# Editing an antibody Fv against a DUF433 domain-containing protein

A phenylalanine on a helix marks this site on the target, a DUF433 domain-containing protein. Nearby loops add an arginine, a tyrosine and a glutamine.

Target sequence: MTVTKSLDRIVIDPSILSGKPCIRGTRISVEFLLELFASGASKEDILRAYPQLEPEDIEQALSYVISSIRNETILDVPVKSVAHDDSN

Starting Fv: VH: EVKLVESGGGLVQPGGSRKLSCAASGFFFYYYDMAWVRQAPGKGPEWVAFIDQDGDKKYYADTVTGRFTISRENAKNTLYLEMSSLRSEDTAMYYCARIMLGGINDRTPDYWGQGTSVTVSS VL: DVVMTQTPLSLPVSLGDQASISCRSSQSLLDSDGNNELHWYLQKPGQSPKLLIYKASNRFSGVPDRFSGSGSGTDFTLKISRVEAEDLGVYFCSQTLQLPLTFGGGTKLEIK

Folding the sequences together gives this model.
């Protein structure tokens, strides 16, 4: 039995950071949060520095990465379509 | 410590060109939107240009559109402003500014460099 | 364009006084998330502007608590509870609700 985790705080929008996974309503990517952790920041440090974030945002970002590493299916990550030619 | 250092200013004749650089350190440059803001002597600041993290979205003040180009090299932690067809009205201190991380449309400058002076005079 | 109007243009004070600076915008700065996109900067002589207050009332990192911001919509105020010599310079308000980003003309805080 596969348990599918809902990640409703993670958004993939092609018009935001070329579709990198981001925290909903922000330009803070999951990748950026990992960079901060790798540099020695704590969850509390990040929440203090970025008050637009809630604890669950960080928890879902980490869950997203864990699922990706395990090659798990993530069914509830919102994906927004953007109808334009982004030649980045 | 967030640090932004502008260079490339100086005296230039009307119609001339300049390329300004801004070297960034003390933060993960790749993850921040950036801007140029200028200030003429005795005046308030005037926004000039904005560039998003990946360099795809660029916006310009009407006073410089078609003459100035903002760009960035994320691998070198460097922001640029190419200025052409310079006019006396472009005389100002030019500041590199980092945009605070916030909501999708947040565009608040939080750290500014020391500035580089551009003087357009015959 | 959103026009930002500051009063007074010059504010002479004695050290230790309270100071109050007004900023008015030509349209509401309240965004769809309920934030006022109004910010305050201090530019000391010979220096670049430094962010003091963002989104009307939030102190930026390292800013002393004698600085406070208030207001909503079109009318905003910066207060300094006890002016110190290091507070002297020109104060600017700024809006980031829409492009072009615009700044007030400045208020010079100076010794009487």

All structures and binding effects here are computed, not measured, and may be mistaken. Numbering is sequential along each chain rather than by an antibody scheme. Each step is compared with the baseline, the best design so far.

## Step 1: heavy Y32H and M100F

Predicted affinity increases, and both edits enter the baseline. In CDR-H1, heavy His32 keeps the tyrosine's hydrogen bond to target Tyr50 and now rests against that ring instead of target Phe32. In CDR-H3, heavy Met100 had no lasting contact, whereas Phe100 meets target Gln52 and makes a backbone hydrogen bond to target Arg27. Either improved fit could be responsible.

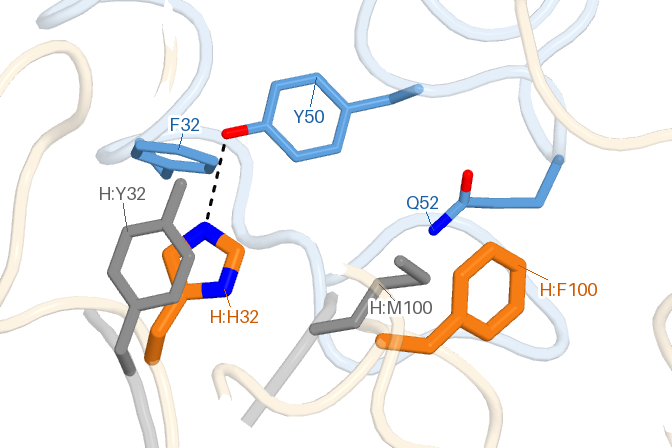
Heavy Y32H and M100F near target Phe32, Tyr50 and Gln52, with old side chains gray, new ones orange and target residues blue. Each close-up shows one of several predicted models, with close polar atoms joined by dashes; the text follows the consensus of the predictions, so the two can differ.

## Step 2: heavy R107I and T108I

The model rates this variant more likely to bind, so both isoleucines stay. These CDR-H3 positions become hydrophobic, but neither holds a target contact before or after, leaving the gain unexplained.

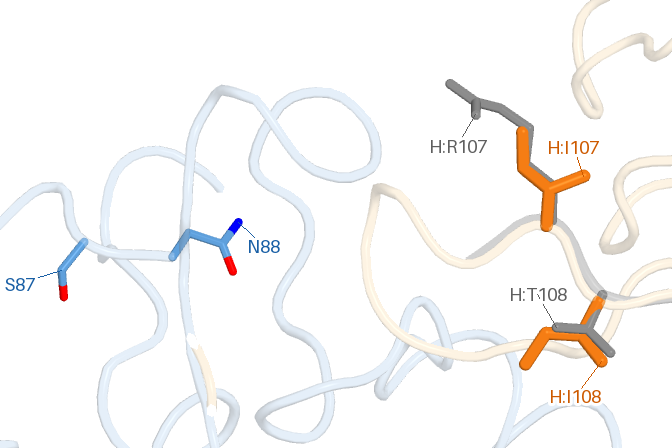
Heavy R107I and T108I, shown with target Ser87 and Asn88.

## Step 3: heavy Y30K and light Y54L

Predicted affinity is essentially unchanged, and the baseline stands. Heavy Tyr30 only grazed target Lys20; in a shifted pose, its lysine replacement forms a salt bridge with target Glu31. Leucine at light framework position 54 loses the tyrosine's contact with target Pro51. Gain and loss may cancel.

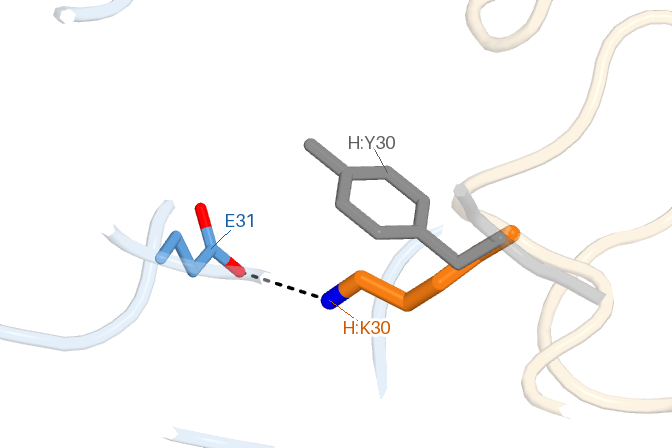
Heavy Y30K and target Glu31, with the old binder overlaid on the new pose.

## Step 4: heavy R98K and L101S

Predicted affinity decreases sharply, and the pair is dropped. The model cannot place this variant reliably. In the baseline, heavy Arg98 just brushes target Tyr50, while heavy Leu101 nestles among target Ile28, Phe32 and Tyr50. A small, polar serine probably covers that hydrophobic patch poorly, though the lysine may also cost something.

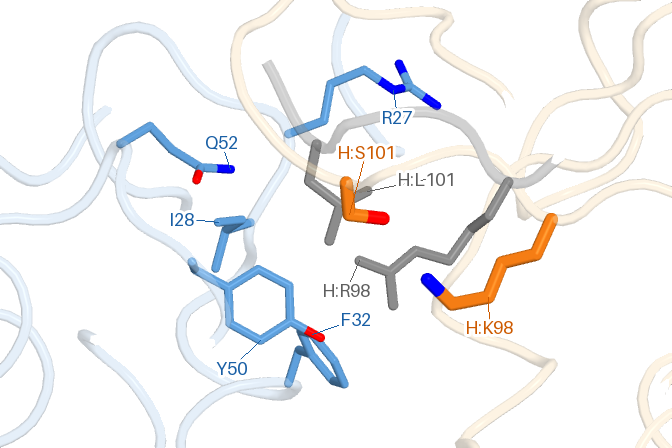
Heavy L101S and R98K near target Arg27, Ile28, Phe32, Tyr50 and Gln52.

## Step 5: heavy L101Y and G103S

This variant is expected to be a much weaker binder and is discarded. No dependable pose emerges. Tyrosine may be too bulky for the leucine's niche. Heavy Gly103 bonds backbone to backbone with target Gly25, a close approach that a side chain could disturb.

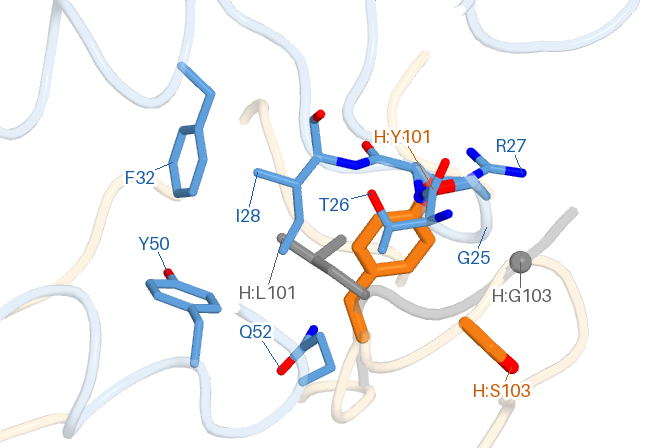
Heavy L101Y and G103S beside target Gly25 to Ile28, Phe32, Tyr50 and Gln52.

## Step 6: heavy L101I and G103M

By the model, binding becomes less likely, so the baseline holds. The pose moves. Heavy Ile101 still reaches target Ile28 and Phe32 but loses target Tyr50 and the backbone bond to target Gln52. Heavy Met103 touches that glutamine instead of bonding to target Gly25. Hydrophobicity alone seems insufficient for this loop.

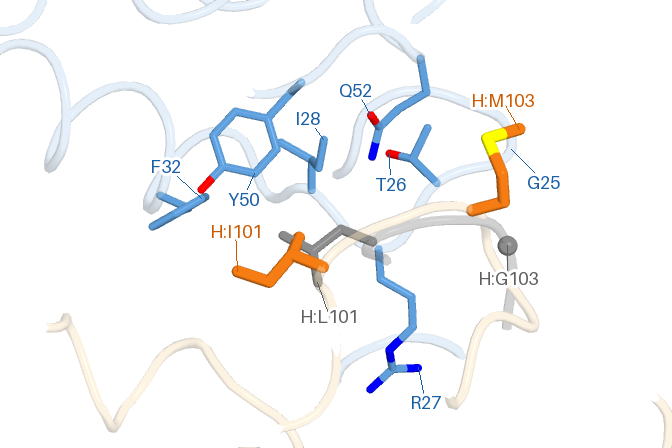
Heavy L101I and G103M with target Gly25 to Ile28, Phe32, Tyr50 and Gln52.

## Step 7: heavy F28D and G103A

A large decrease in predicted affinity rules this pair out. The pose is too uncertain to read. Heavy Phe28 normally lies along the target helix, over Phe32, Glu35, Leu36 and Ser39. Aspartate would remove that cover and put a negative charge near the glutamate, while alanine may hinder the CDR-H3 backbone.

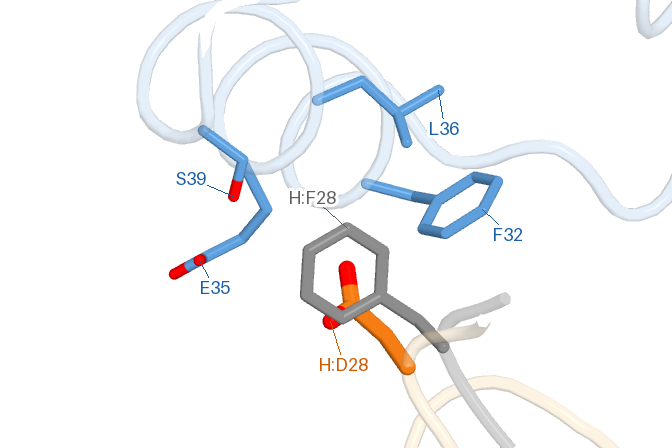
Heavy F28D against target Phe32, Glu35, Leu36 and Ser39.

## Step 8: heavy Y31S and G103D

The model finds binding far less likely, and neither edit is kept. It settles on no clear pose. Baseline heavy Tyr31 hydrogen-bonds to target Glu31 and Glu35 and leans on target Phe32, a span serine is probably too short for. Replacing heavy Gly103 could also explain the loss.

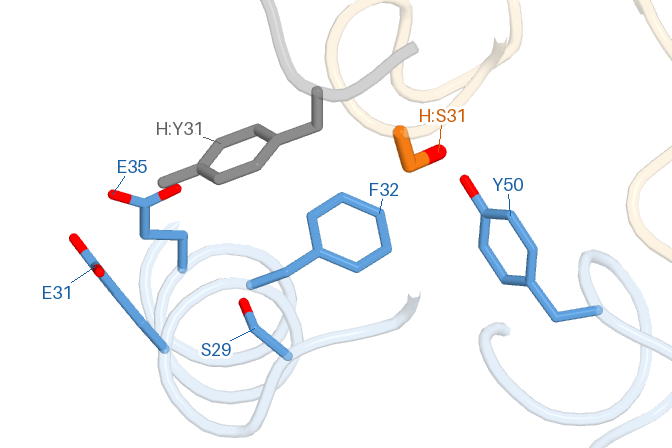
Heavy Y31S near target Ser29, Glu31, Phe32, Glu35 and Tyr50.

## Step 9: light Y54F and S61V

Expected binding stays about level, so the baseline remains. Light Phe54 keeps target Pro51 and adds target Gln52. In CDR-L2, light Val61 trades serine's hydrogen bond to the target Arg48 backbone for contact with target Ala49 and Pro51. This edge appears to tolerate nonpolar replacements.

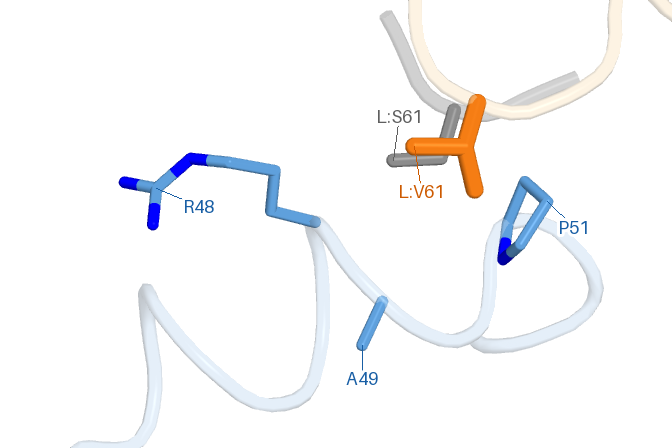
Light S61V beside target Arg48, Ala49 and Pro51.

## Step 10: heavy Y30K and D110E

Predicted affinity increases greatly, and both edits join the baseline. Heavy Lys30 makes no lasting contact this time, so the salt bridge of step 3 cannot be credited. Heavy position 110 in CDR-H3 has none with either acid. Elsewhere, heavy Lys57 gains a hydrogen bond to the target Ser15 backbone, and heavy Leu101 exchanges target Tyr50 for Arg27. The effect may be indirect; these contacts hardly explain its size.

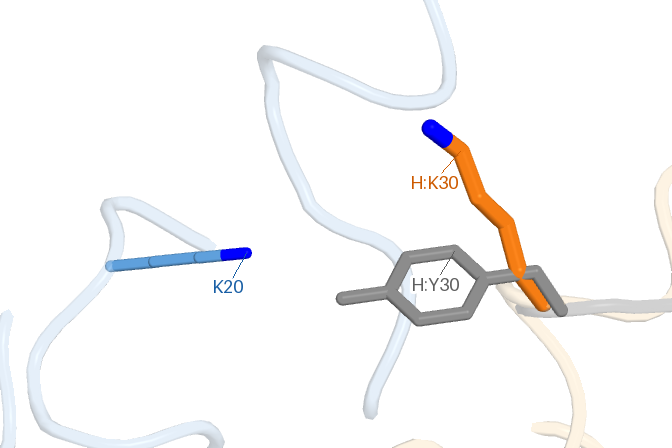
Heavy Y30K, shown with target Lys20.

## Step 11: heavy R98L and G102W

A much weaker binder is expected, and the pair is rejected. Heavy Leu98 loses arginine's light touch on target Tyr50. Heavy Trp102 reaches target Pro51 and Gln52 but gives up glycine's backbone bond to target Arg27. Heavy His32 and Gly103 also lose their hydrogen bonds, suggesting that the bulky ring may unseat its neighbours.

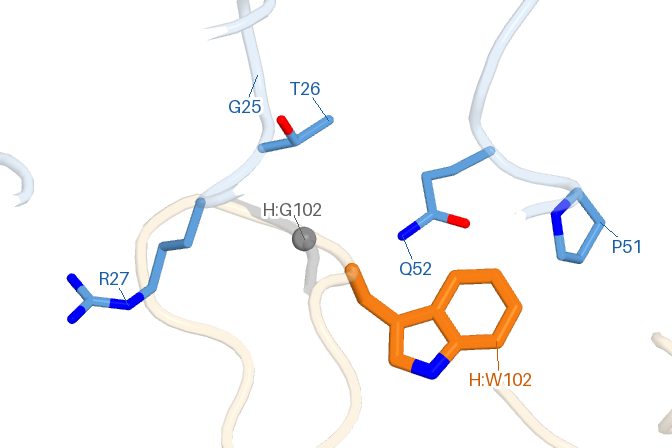
Heavy G102W among target Gly25, Thr26, Arg27, Pro51 and Gln52.

## Step 12: heavy D52Y and light Y54L

Predicted affinity falls steeply, leaving the baseline in place. In CDR-H2, heavy Tyr52 lies against target Arg27, which the aspartate scarcely reached, but removes a complementary charge nearby. Light Leu54 again misses target Pro51, and heavy His32 loses target Phe32 and Tyr50. The light edit was tolerated in step 3, which tentatively points to D52Y.

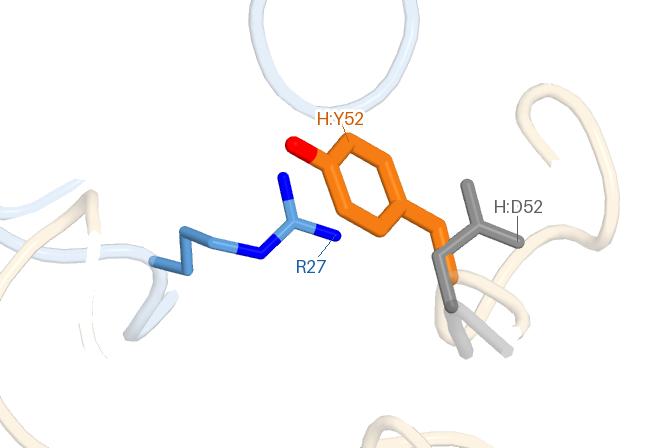
Heavy D52Y next to target Arg27.

## Step 13: heavy Y31H and L101G

This variant is much less likely to bind, by the model, and is set aside. Heavy His31 retains tyrosine's neighbours, moving its hydrogen bond from target Glu31 to Glu35. Heavy Gly101 keeps the backbone bond to target Gln52 but has no side chain for target Arg27, Ile28 and Phe32. That vacancy is the likelier cause.

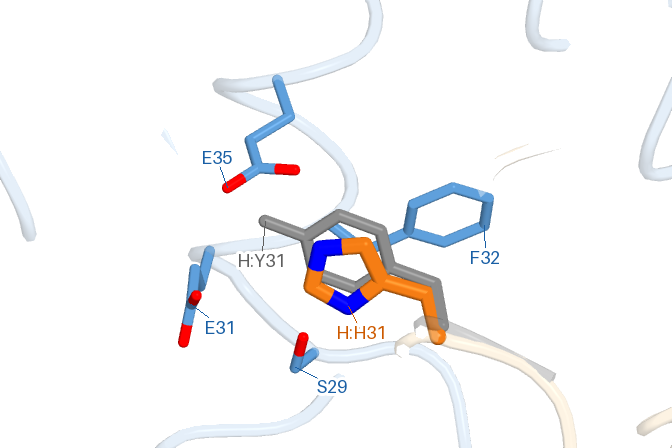
Heavy Y31H near target Ser29, Glu31, Phe32 and Glu35, with the old binder overlaid on the new pose.

## Step 14: heavy L101D and I104F

The baseline stays, because predicted affinity decreases heavily. Heavy Asp101 hydrogen-bonds to the target Arg27 backbone but abandons target Ile28 and Phe32. Heavy position 104, previously without lasting contact, gains a backbone bond to target Gly25. The new polar contacts apparently cannot replace leucine's hydrophobic fit.

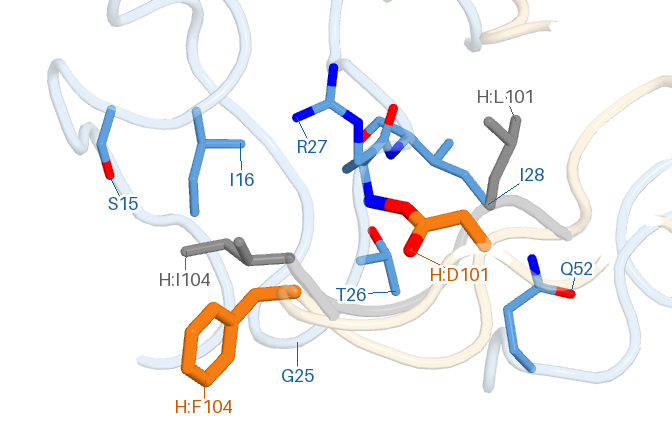
Heavy L101D and I104F with target Ser15, Ile16, Gly25 to Ile28 and Gln52.

## Step 15: heavy F100M and light E37Y

The model expects a far weaker binder, so neither edit survives. Restored heavy Met100 only skims target Gln52, where phenylalanine sat firmly. Light position 37 in CDR-L1 has no lasting contact either way. This agrees with step 1 in suggesting that the ring helps, although neither step isolates it.

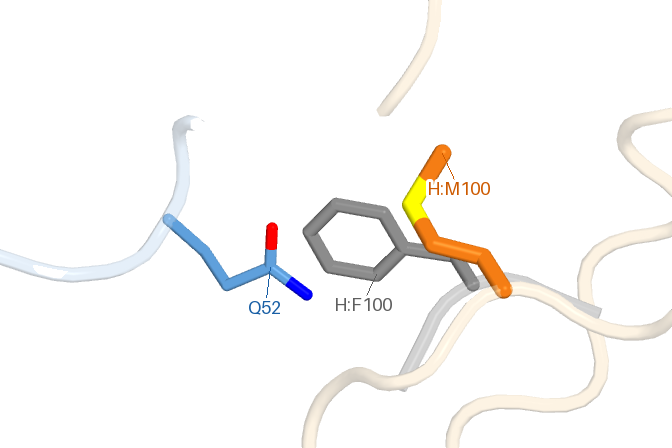
Heavy F100M beside target Gln52.

## Step 16: heavy H32F and G103Q

Binding becomes much less likely in the model, and the baseline is retained. Phenylalanine at heavy 32 still meets target Phe32 but loses target Tyr50, lacking the hydrogen-bonding group of histidine or tyrosine. Heavy Gln103 only grazes target Gly25 and Thr26, without glycine's backbone bond. Either loss could matter.

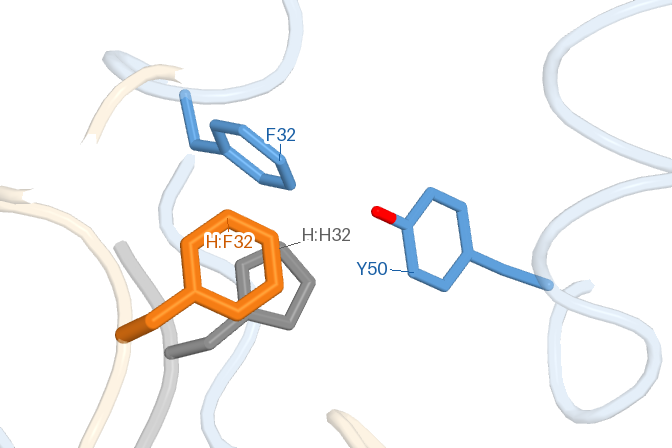
Heavy H32F with target Phe32 and Tyr50.

## Step 17: heavy F100G and G102K

Predicted affinity drops a long way, and this pair is dropped too. No trustworthy pose results. Glycine removes the ring beside target Gln52, while lysine adds bulk and positive charge where heavy Gly102 bonded to the backbone of target Arg27. Both plausibly disrupt CDR-H3.

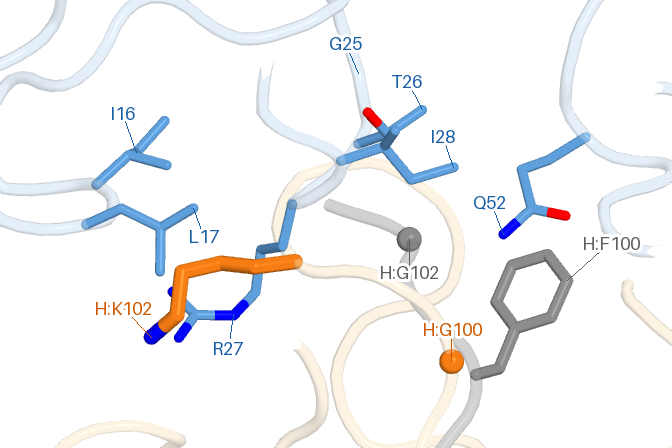
Heavy G102K and F100G overlaid on the earlier design's pose, with target Ile16, Leu17, Gly25 to Ile28 and Gln52.

## What this target wants

The best design is the step 10 baseline, carrying heavy Y30K, Y32H, M100F, R107I, T108I and D110E. It has a confidently modelled interface and much higher predicted affinity than the start.

Final Fv: VH: EVKLVESGGGLVQPGGSRKLSCAASGFFFKYHDMAWVRQAPGKGPEWVAFIDQDGDKKYYADTVTGRFTISRENAKNTLYLEMSSLRSEDTAMYYCARIFLGGINDIIPEYWGQGTSVTVSS VL: DVVMTQTPLSLPVSLGDQASISCRSSQSLLDSDGNNELHWYLQKPGQSPKLLIYKASNRFSGVPDRFSGSGSGTDFTLKISRVEAEDLGVYFCSQTLQLPLTFGGGTKLEIK

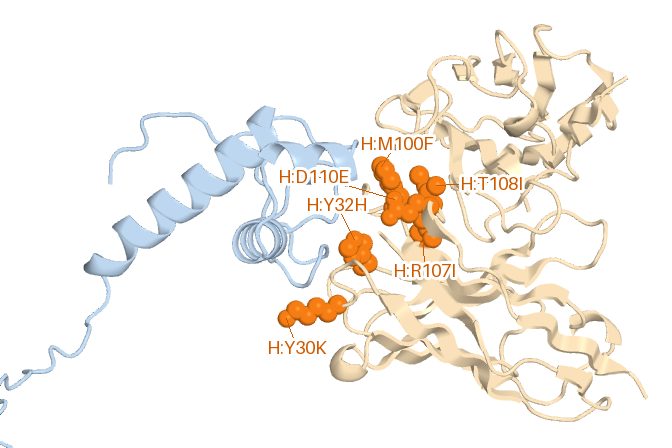
The final complex, with the target pale blue, the binder pale orange and side chains that differ from the start as orange spheres.

The predictions favor covering target Phe32 and its neighbours with heavy Phe28, Tyr31 and Leu101, with a hydrogen-bonding ring at heavy 32 for target Tyr50 and an aromatic ring at heavy 100 for target Gln52. They favor glycines at heavy 102 and 103, whose backbones pair with target Arg27 and Gly25. Heavy Asp33 keeps a salt bridge to target Arg27, though it was never varied. The light-chain edge around target Pro51 looks more forgiving.

They disfavor replacing heavy Leu101, adding side chains at either glycine, or swapping the CDR-H1 rings for small polar residues. Every edit came paired, so these individual preferences remain inferences.